# Designing a minibinder against nucleoid-associated protein A2V71_04020

How does a small protein grip a surface that is part oil and part water? This site on the bacterial nucleoid-associated protein A2V71_04020 mixes leucine, isoleucine and methionine with glutamine, serine and lysine, spread over helices and a loop at the end of the chain. A binder has to bury the nonpolar groups without denying the polar ones their hydrogen bonds.

The target sequence: MFDKAKQLYGLQKKARAIQKELKETEVEAKAANGLVSVVFNGEQHIQEVLIDESLLKPENKRDLEKALQQCVAEAISRVQAIASEKMKAIAGDLNIPGM

The starting 71-residue binder: SEEEEREERKKRAIRFIDSNYDILVSEGFPKERLMKLKEKAKEKILAADDDSDIRFQIAQFIFQALLELPQ

The predicted pose of the binder on its target:
């Protein structure tokens, strides 16, 4: 029997469980002293964008753009770190020849 | 040397990626999506500075590819 196919099936079940955990994980990042925040889930899907009304004026355009860029970058970085830690469990279960 | 051993581990990891790619394609996986995942993983493995990066890239490839498996 081909052991790789059986191994992949078991890993598929684990990957689906991890995917479910990632979908339920949320990361919030804030910028502009809390006036801008974003929420991403563990699959890097955006869940929420909150912008304080005080920033919704033309003179704040550049500050808002910078705050959003900062929020998104931070949220994605933290989500990727969380996903990386969970994916290490799959790496630990792999029997890589010569490794 | 340690560098030579790391290069050998990279070669083995790449063969492992290719082998699993072939298996998944034979199981009906979307070849074009898996090819993109495979090439991304190989690129990251070749650039890796330590073994934990190599293992992570293998795990990430398998994780992403398994989620492409049809039900």
């Amino acid at each position: 029997m081909f052991d790789k196919a059986k191994q992949l099936y078991g890993l598929q079940k684990k990957a689906r469980a991890i995917q479910k955990e990632l979908k339920e994980t949320e990361v919030e990042a804030k910028a502009a002293n809390g006036l801008v925040s974003v929420v991403f889930n563990g699959e890097q899907h955006i869940q929420e964008v909150l912008i304080d009304e005080s920033l919704l004026k033309p003179e704040n355009k550049r500050d808002l753009e910078k705050a959003l860029q900062q929020c998104v970058a931070e949220a994605i970085s933290r989500v990727q770190a969380i996903a990386s830690e969970k994916m290490k469990a799959i790496a630990g279960d792999l029997n890589i020849p010569g490794m | 040397s340690e560098e030579e051993e790391r290069e050998e581990r990279k070669k083995r990891a790449i063969r492992f990626i290719d082998s699993n790619y072939d298996i998944l394609v034979s199981e009906g996986f979307p070849k074009e999506r898996l090819m993109k995942l495979k090439e991304k993983a190989k690129e990251k493995i070749l650039a890796a500075d330590d073994d934990s990066d190599i293992r992570f890239q293998i795990a990430q490839f398998i994780f992403q590819a398994l989620l492409e498996l049809p039900q």

All structures and binding outcomes here are computed, not measured. Each design changes the binder and is compared with the parent sequence, meaning the best design so far. At the outset, the binder meets the target mainly through its first and third helices.

## F56N/F63Q

Is binding preserved in the F56N/F63Q design? No, it is predicted to weaken.

In the binder's third helix, Phe56 rests against target Ser84 and Met87, while Phe63 covers target Ala15, Ile18, Met87 and Ile90. Small polar amides probably suit this greasy surface poorly, but the design cannot be placed reliably enough to read its new contacts.

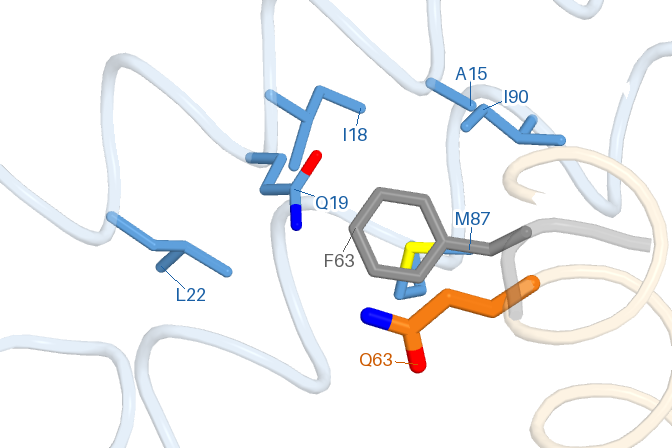
F63Q near target Ala15, Ile18, Met87 and Ile90, with the old side chain gray, the new one orange and target residues blue. Dashes in these pictures mark polar contacts in a single prediction; the text counts only contacts that most of the models share.

## L67H

Would L67H loosen or tighten the binder's hold on the target? Neither, according to the prediction.

Binder Leu67 lies against target Gln19. Histidine keeps that contact and adds a hydrogen bond, which may only repay the cost of taking both groups out of water. The parent sequence stays.

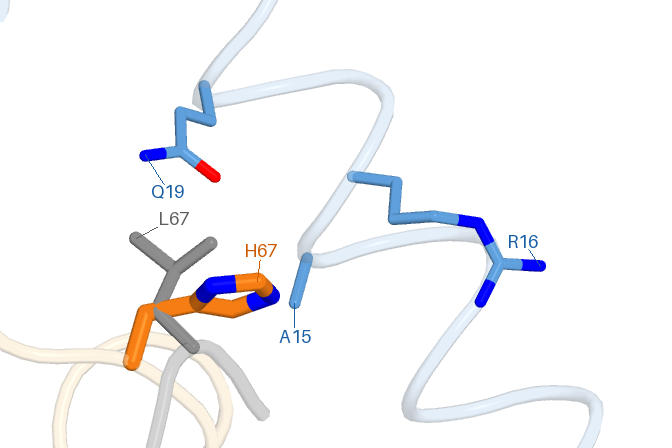
L67H beside target Ala15, Arg16 and Gln19.

## R55M

Does R55M gain or lose affinity? Neither; predicted affinity is conserved.

Binder Arg55 only grazes target Ala91 and Met99. Methionine settles against target Met99, but binder Arg12 loses its hydrogen bond to the backbone of target Gly98. The two may offset each other, and the change is not kept.

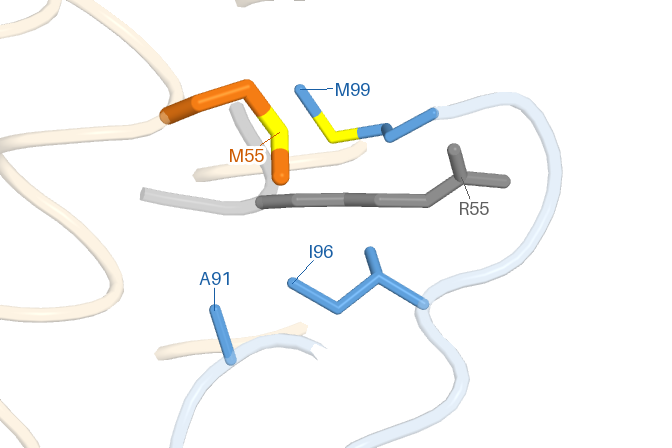
R55M with target Ala91, Ile96 and Met99.

## F16K

Is F16K an upgrade or a downgrade? A predicted upgrade, and it becomes the parent sequence.

Phe16, in the binder's first helix, leans on target Pro97, whereas lysine merely brushes target Met99. The binder repositions, and its Ile62 takes over from its Ile58 against target Ile96. The benefit may come from this new seating, since the lysine's own contacts do not explain it.

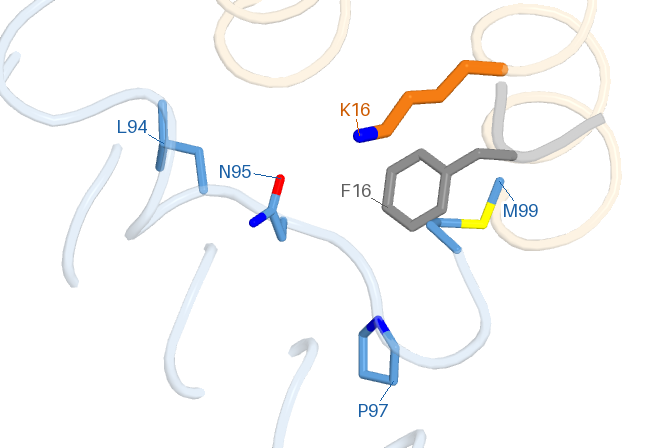
F16K near target Leu94, Pro97 and Met99.

## S19L/S26K/L66V

Should S19L/S26K/L66V be kept or cut? Kept: predicted binding improves greatly, and all three changes carry forward.

Binder position 19 gives up its contact with target Met99, and position 26 has no lasting partner before or after. In the third helix, Val66 retains leucine's contacts with target Leu11 and Gln12 and trades target Ala15 for Ile90. Binder Glu27 gains a salt bridge to target Lys4, and binder Phe29 reaches target Leu8 and Leu94. The compact valine may allow a closer fit, but no single change can take the credit.

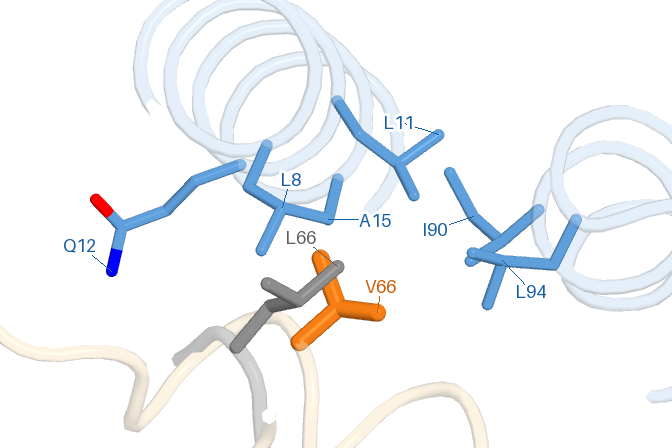
L66V among target Leu11, Gln12, Ala15 and Ile90.

## F29Q/F63Y

Which binds more strongly, F29Q/F63Y or the parent sequence? The parent sequence, by a wide predicted margin.

Gln29, in a loop of the binder, abandons target Leu8 and Leu94, while Tyr63 touches the same target residues as phenylalanine. The binder moves and loses its salt bridge to target Lys4. Removing a nonpolar ring from two leucines looks the likelier cause.

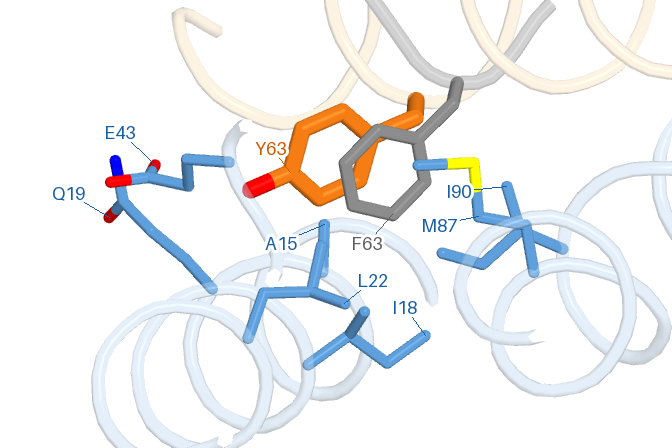
F63Y with target Ala15, Ile18, Gln19, Met87 and Ile90.

## I23F/A59V

Is binding preserved with I23F/A59V? Yes, it is predicted to be essentially preserved.

In the binder's first helix, Phe23 extends isoleucine's contact with target Ile96 to Leu94, Asn95 and Pro97. In the third, Val59 keeps alanine's contact with target Met87 and exchanges target Ser84 for Lys88. The extra bulk brings no evident benefit, so the parent sequence stays.

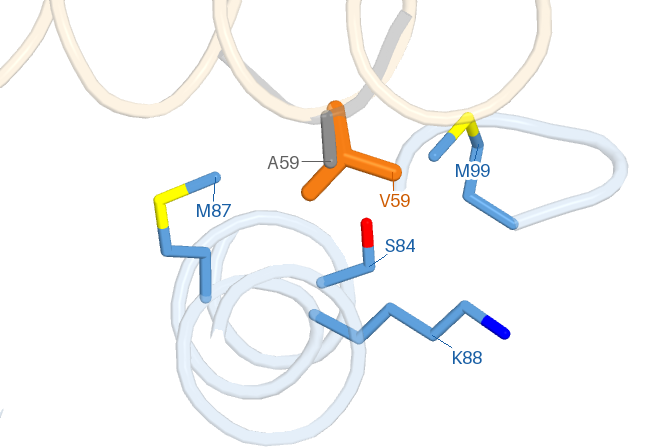
A59V near target Ser84, Met87 and Lys88.

## I23K

Would I23K help or hurt? Neither, in the computed comparison.

Lysine touches target Ile96 just as isoleucine does, plausibly through the hydrocarbon part of its side chain. Binder position 23 seems tolerant, and the parent sequence is retained.

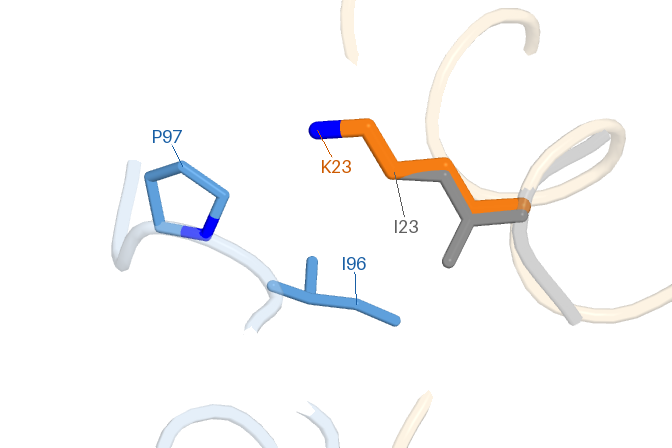
I23K beside target Ile96 and Pro97.

## R55T/Q60R/I62L

Does R55T/Q60R/I62L gain or lose affinity? It is predicted to lose affinity and is set aside.

Binder positions 55 and 60 only skim the target before and after. Ile62 contacts target Ala91, Ile96 and Met99, but leucine holds only Ala91. The two isomers branch differently, so shape may matter here, although the other changes could contribute.

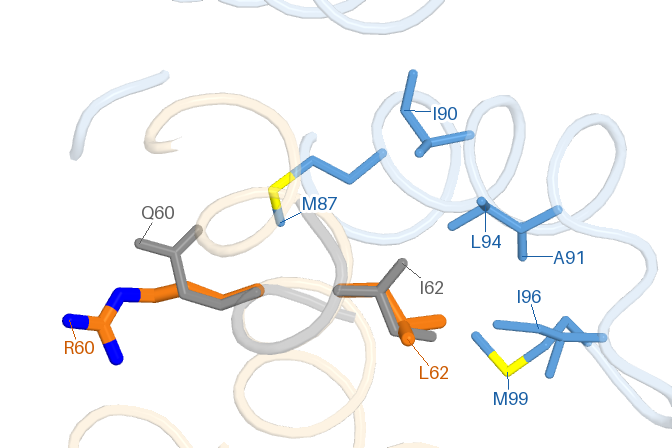
I62L and Q60R with target Met87, Ala91, Ile96 and Met99.

## S52P/R55Q/F56V

Is S52P/R55Q/F56V a step up or down? A large predicted step down.

Binder Ser52 hydrogen-bonds to target Ser77 and Gln80, which proline's side chain cannot do. Val56 loses phenylalanine's hold on target Gln80, Ala83 and Met87, and Gln55 drops arginine's faint contact with target Ser84. Losing polar and nonpolar contacts together probably loosens this end of the third helix.

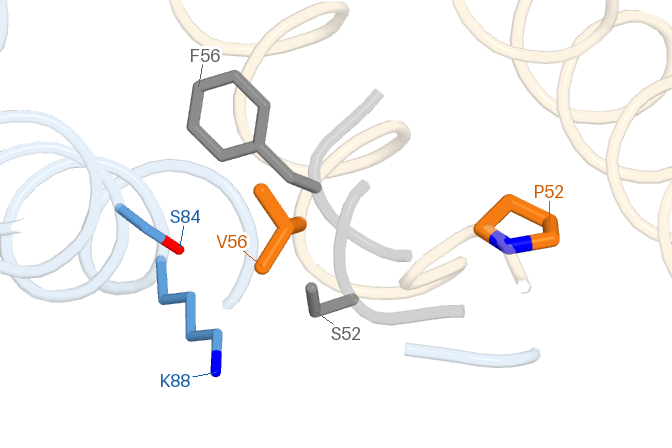
F56V and S52P near target Ser84 and Lys88, with the old binder laid onto the new pose.

## D53A/A59Y

Keep or cut D53A/A59Y? Keep: binding is predicted to improve, making this the new parent sequence.

Binder Ala53 gives up aspartate's side-chain contacts with target Gln80 but keeps the backbone hydrogen bond. Where binder Ala59 reaches only target Ser84 and Met87, tyrosine also spans Lys88, Ala91 and Met99. Binder Lys16 now hydrogen-bonds to the backbone of target Pro97. The broad ring is a plausible source of the gain, though it is not tested alone.

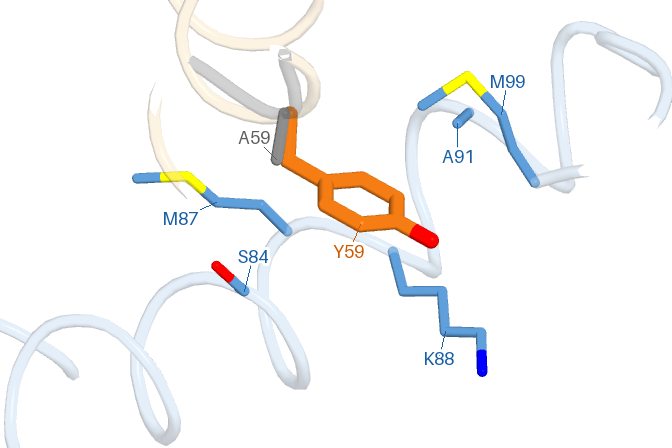
A59Y with target Ser84, Met87, Lys88, Ala91 and Met99.

## E27Y/S52H

How does E27Y/S52H rank against the parent sequence? They look equivalent in predicted binding.

Binder Tyr27 replaces the salt bridge to target Lys4 with contact and a backbone hydrogen bond at target Leu94. His52 still bonds to target Ser77, but swaps the bond to target Gln80 for contact with Ala81. New interactions seem to balance old ones, and neither change is kept.

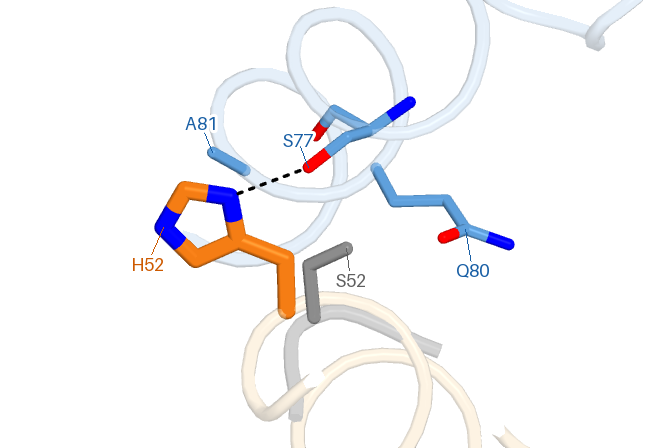
S52H beside target Ser77, Gln80 and Ala81.

## E27L/F63Y/Q71N

Does binding survive E27L/F63Y/Q71N? Yes, the prediction is essentially unchanged, so the parent sequence stays.

Binder Leu27 loses the salt bridge, though its backbone bonds to target Lys4. Tyr63 keeps the ring's contacts except target Ile90, and the binder's last residue remains peripheral. Tyrosine's acceptance here points further toward F29Q as the earlier problem, albeit in a different parent sequence.

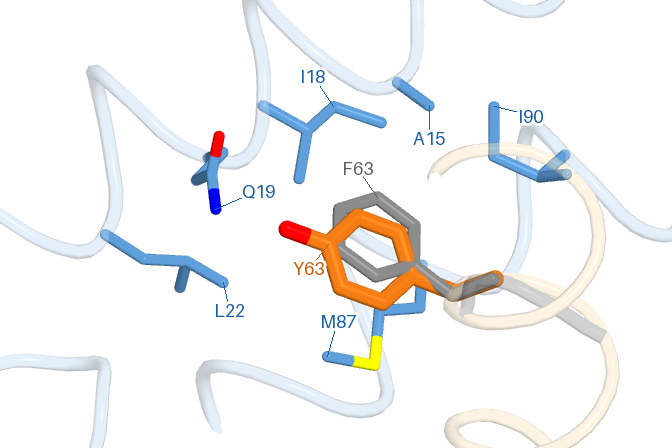
F63Y among target Ala15, Ile18, Gln19, Met87 and Ile90.

## K16M/Y59I/L67V

Would the binder hold the target less tightly or more tightly with K16M/Y59I/L67V? Less tightly, by prediction, so none of these changes carries forward.

Binder Met16 cannot make lysine's hydrogen bond to the backbone of target Pro97. Ile59 falls short of target Ala91, and Val67 exchanges packing against target Arg16 for a backbone hydrogen bond. Several small losses may add up.

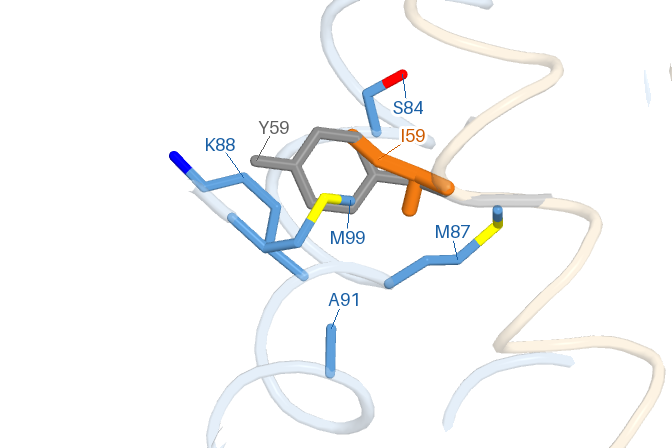
Y59I with target Ser84, Met87, Lys88, Ala91 and Met99.

## D50N/F56L

Does D50N/F56L gain or lose affinity? Neither; computed affinity holds, as does the parent sequence.

Binder loop position 50 hardly meets the target with either side chain. Leu56 retains phenylalanine's contacts with target Gln80, Ala83 and Met87. Given the earlier asparagine and valine designs, this position seems to need nonpolar reach more than an aromatic ring.

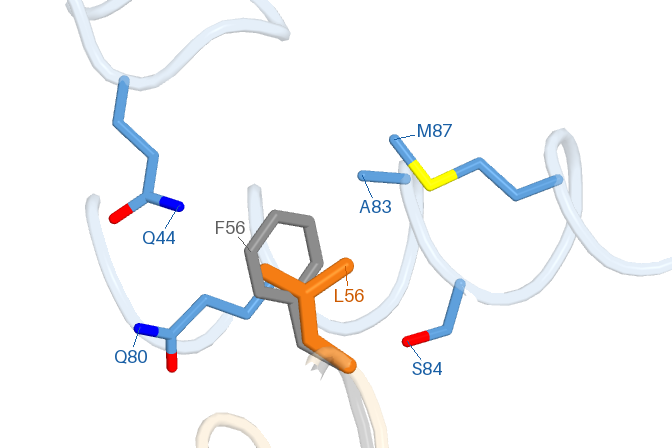
F56L near target Gln80, Ala83, Ser84 and Met87.

## S52N/F63Y

Is S52N/F63Y an upgrade or a downgrade? Neither; it is a predicted sideways move and is not adopted.

Binder Asn52 bonds to target Ser77 but lets go of target Gln80, while Tyr63 again keeps all the ring's partners except target Ile90. A polar side chain and an aromatic one apparently suffice at these respective positions.

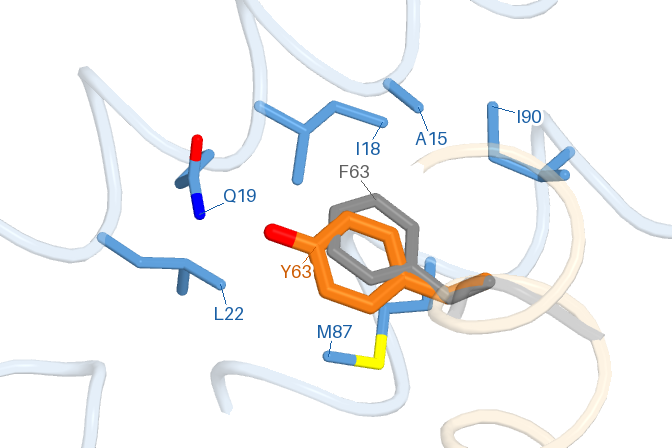
F63Y beside target Ala15, Ile18, Gln19, Met87 and Ile90.

## F56L/I58E/Q71L

Keep or cut F56L/I58E/Q71L? It makes little difference: predicted binding is flat, and the parent sequence stands.

Binder Leu56 again preserves phenylalanine's contacts. Glu58 largely withdraws from target Met99, while Leu71 turns a glancing contact into packing against target Leu8, Tyr9 and Gln12, perhaps compensating. Binder Lys16 loses its hydrogen bond, so that bond appears dispensable here.

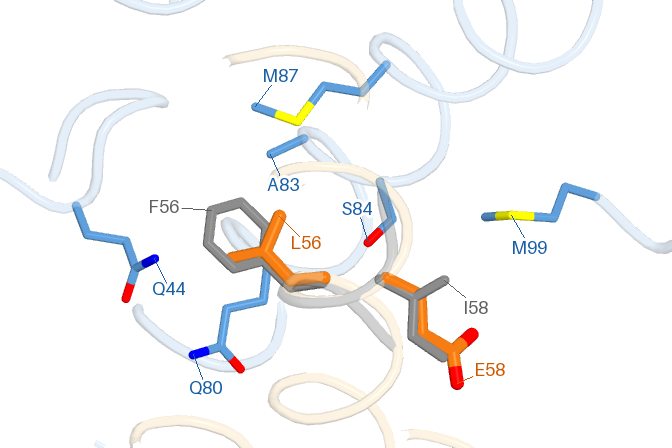
F56L and I58E with target Gln80, Ala83, Met87 and Met99.

## K16L/I62W/F63G

Which binds more strongly, K16L/I62W/F63G or the parent sequence? The parent sequence is predicted to be far stronger.

Binder Gly63 has no side chain to cover target Ala15, Ile18, Gln19, Met87 and Ile90, and glycine also tends to destabilize helices. Trp62 reaches target Leu11 and Met87 but loses Ala91, and Leu16 touches target Pro97 without lysine's hydrogen bond. The binder sits differently. The missing ring is a strong suspect, though tryptophan's bulk may add to the loss.

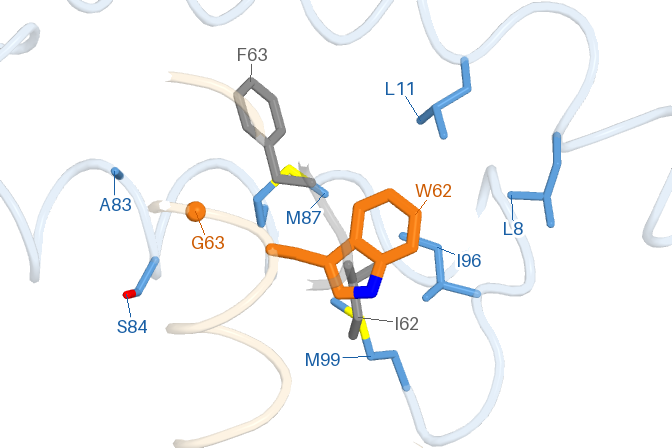
I62W and F63G near target Leu11, Met87, Ile96 and Met99.

## V66L/Q71T

Is binding preserved with V66L/Q71T? No, it is predicted to fall.

Binder Leu66 keeps target Leu11 and Ile90 but loses valine's packing against target Gln12 and Ala15. Thr71 is as peripheral as glutamine. Because other replacements at position 71 are tolerated, a poorer fit at 66 is the likelier explanation.

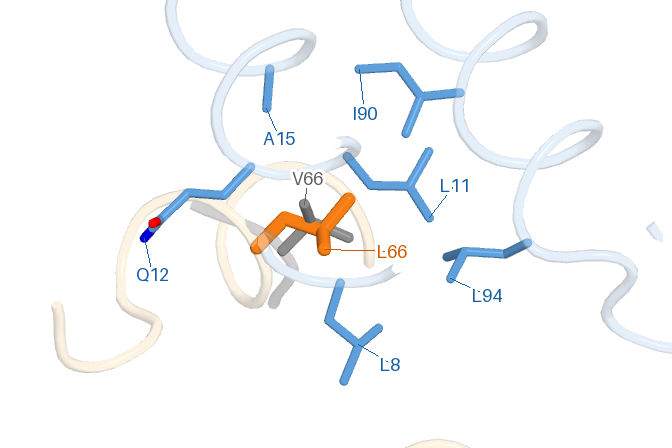
V66L among target Leu11, Gln12, Ala15 and Ile90.

## What this target wants from a binder

The best design carries F16K/S19L/S26K/D53A/A59Y/L66V. It is predicted to bind far better than the start, with a confidently modelled interface.

Its sequence: SEEEEREERKKRAIRKIDLNYDILVKEGFPKERLMKLKEKAKEKILAADDDSAIRFQIYQFIFQAVLELPQ

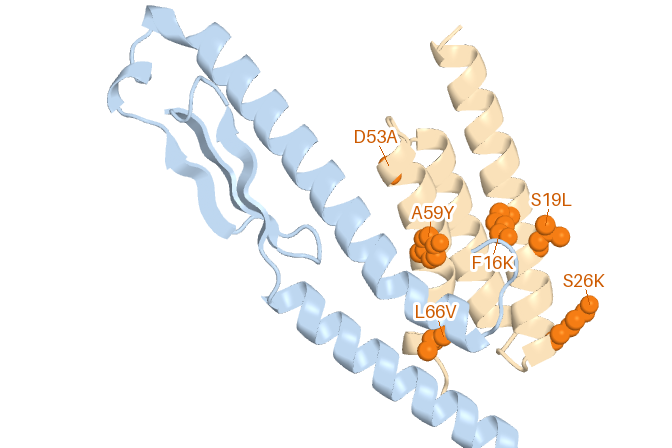
The final complex, with the target pale blue, the binder pale orange and the side chains that differ from the start as orange spheres.

The predictions favor a nonpolar face along the binder's third helix. That means phenylalanine or leucine at 56 against target Ala83 and Met87, tyrosine at 59 reaching from target Met87 to Met99, and phenylalanine or tyrosine at 63 over target Ala15, Ile18 and Met87. Beta-branched side chains complete the face: isoleucine at 62 toward target Ile96 and Met99, and valine at 66 beside target Leu11 and Ile90.

Around that face, they favor a hydrogen-bonding side chain at binder position 52 near target Ser77, lysine at 16 near the target's terminal loop, and phenylalanine at 29 by target Leu8. Binder positions 23, 27 and 71 accept varied chemistry.

The predictions argue against small or polar amide side chains at binder positions 56 and 63, glutamine at 29, proline at 52, and replacing the beta-branched residues at 62 and 66. These cautions all come from combined changes, so each is an inference.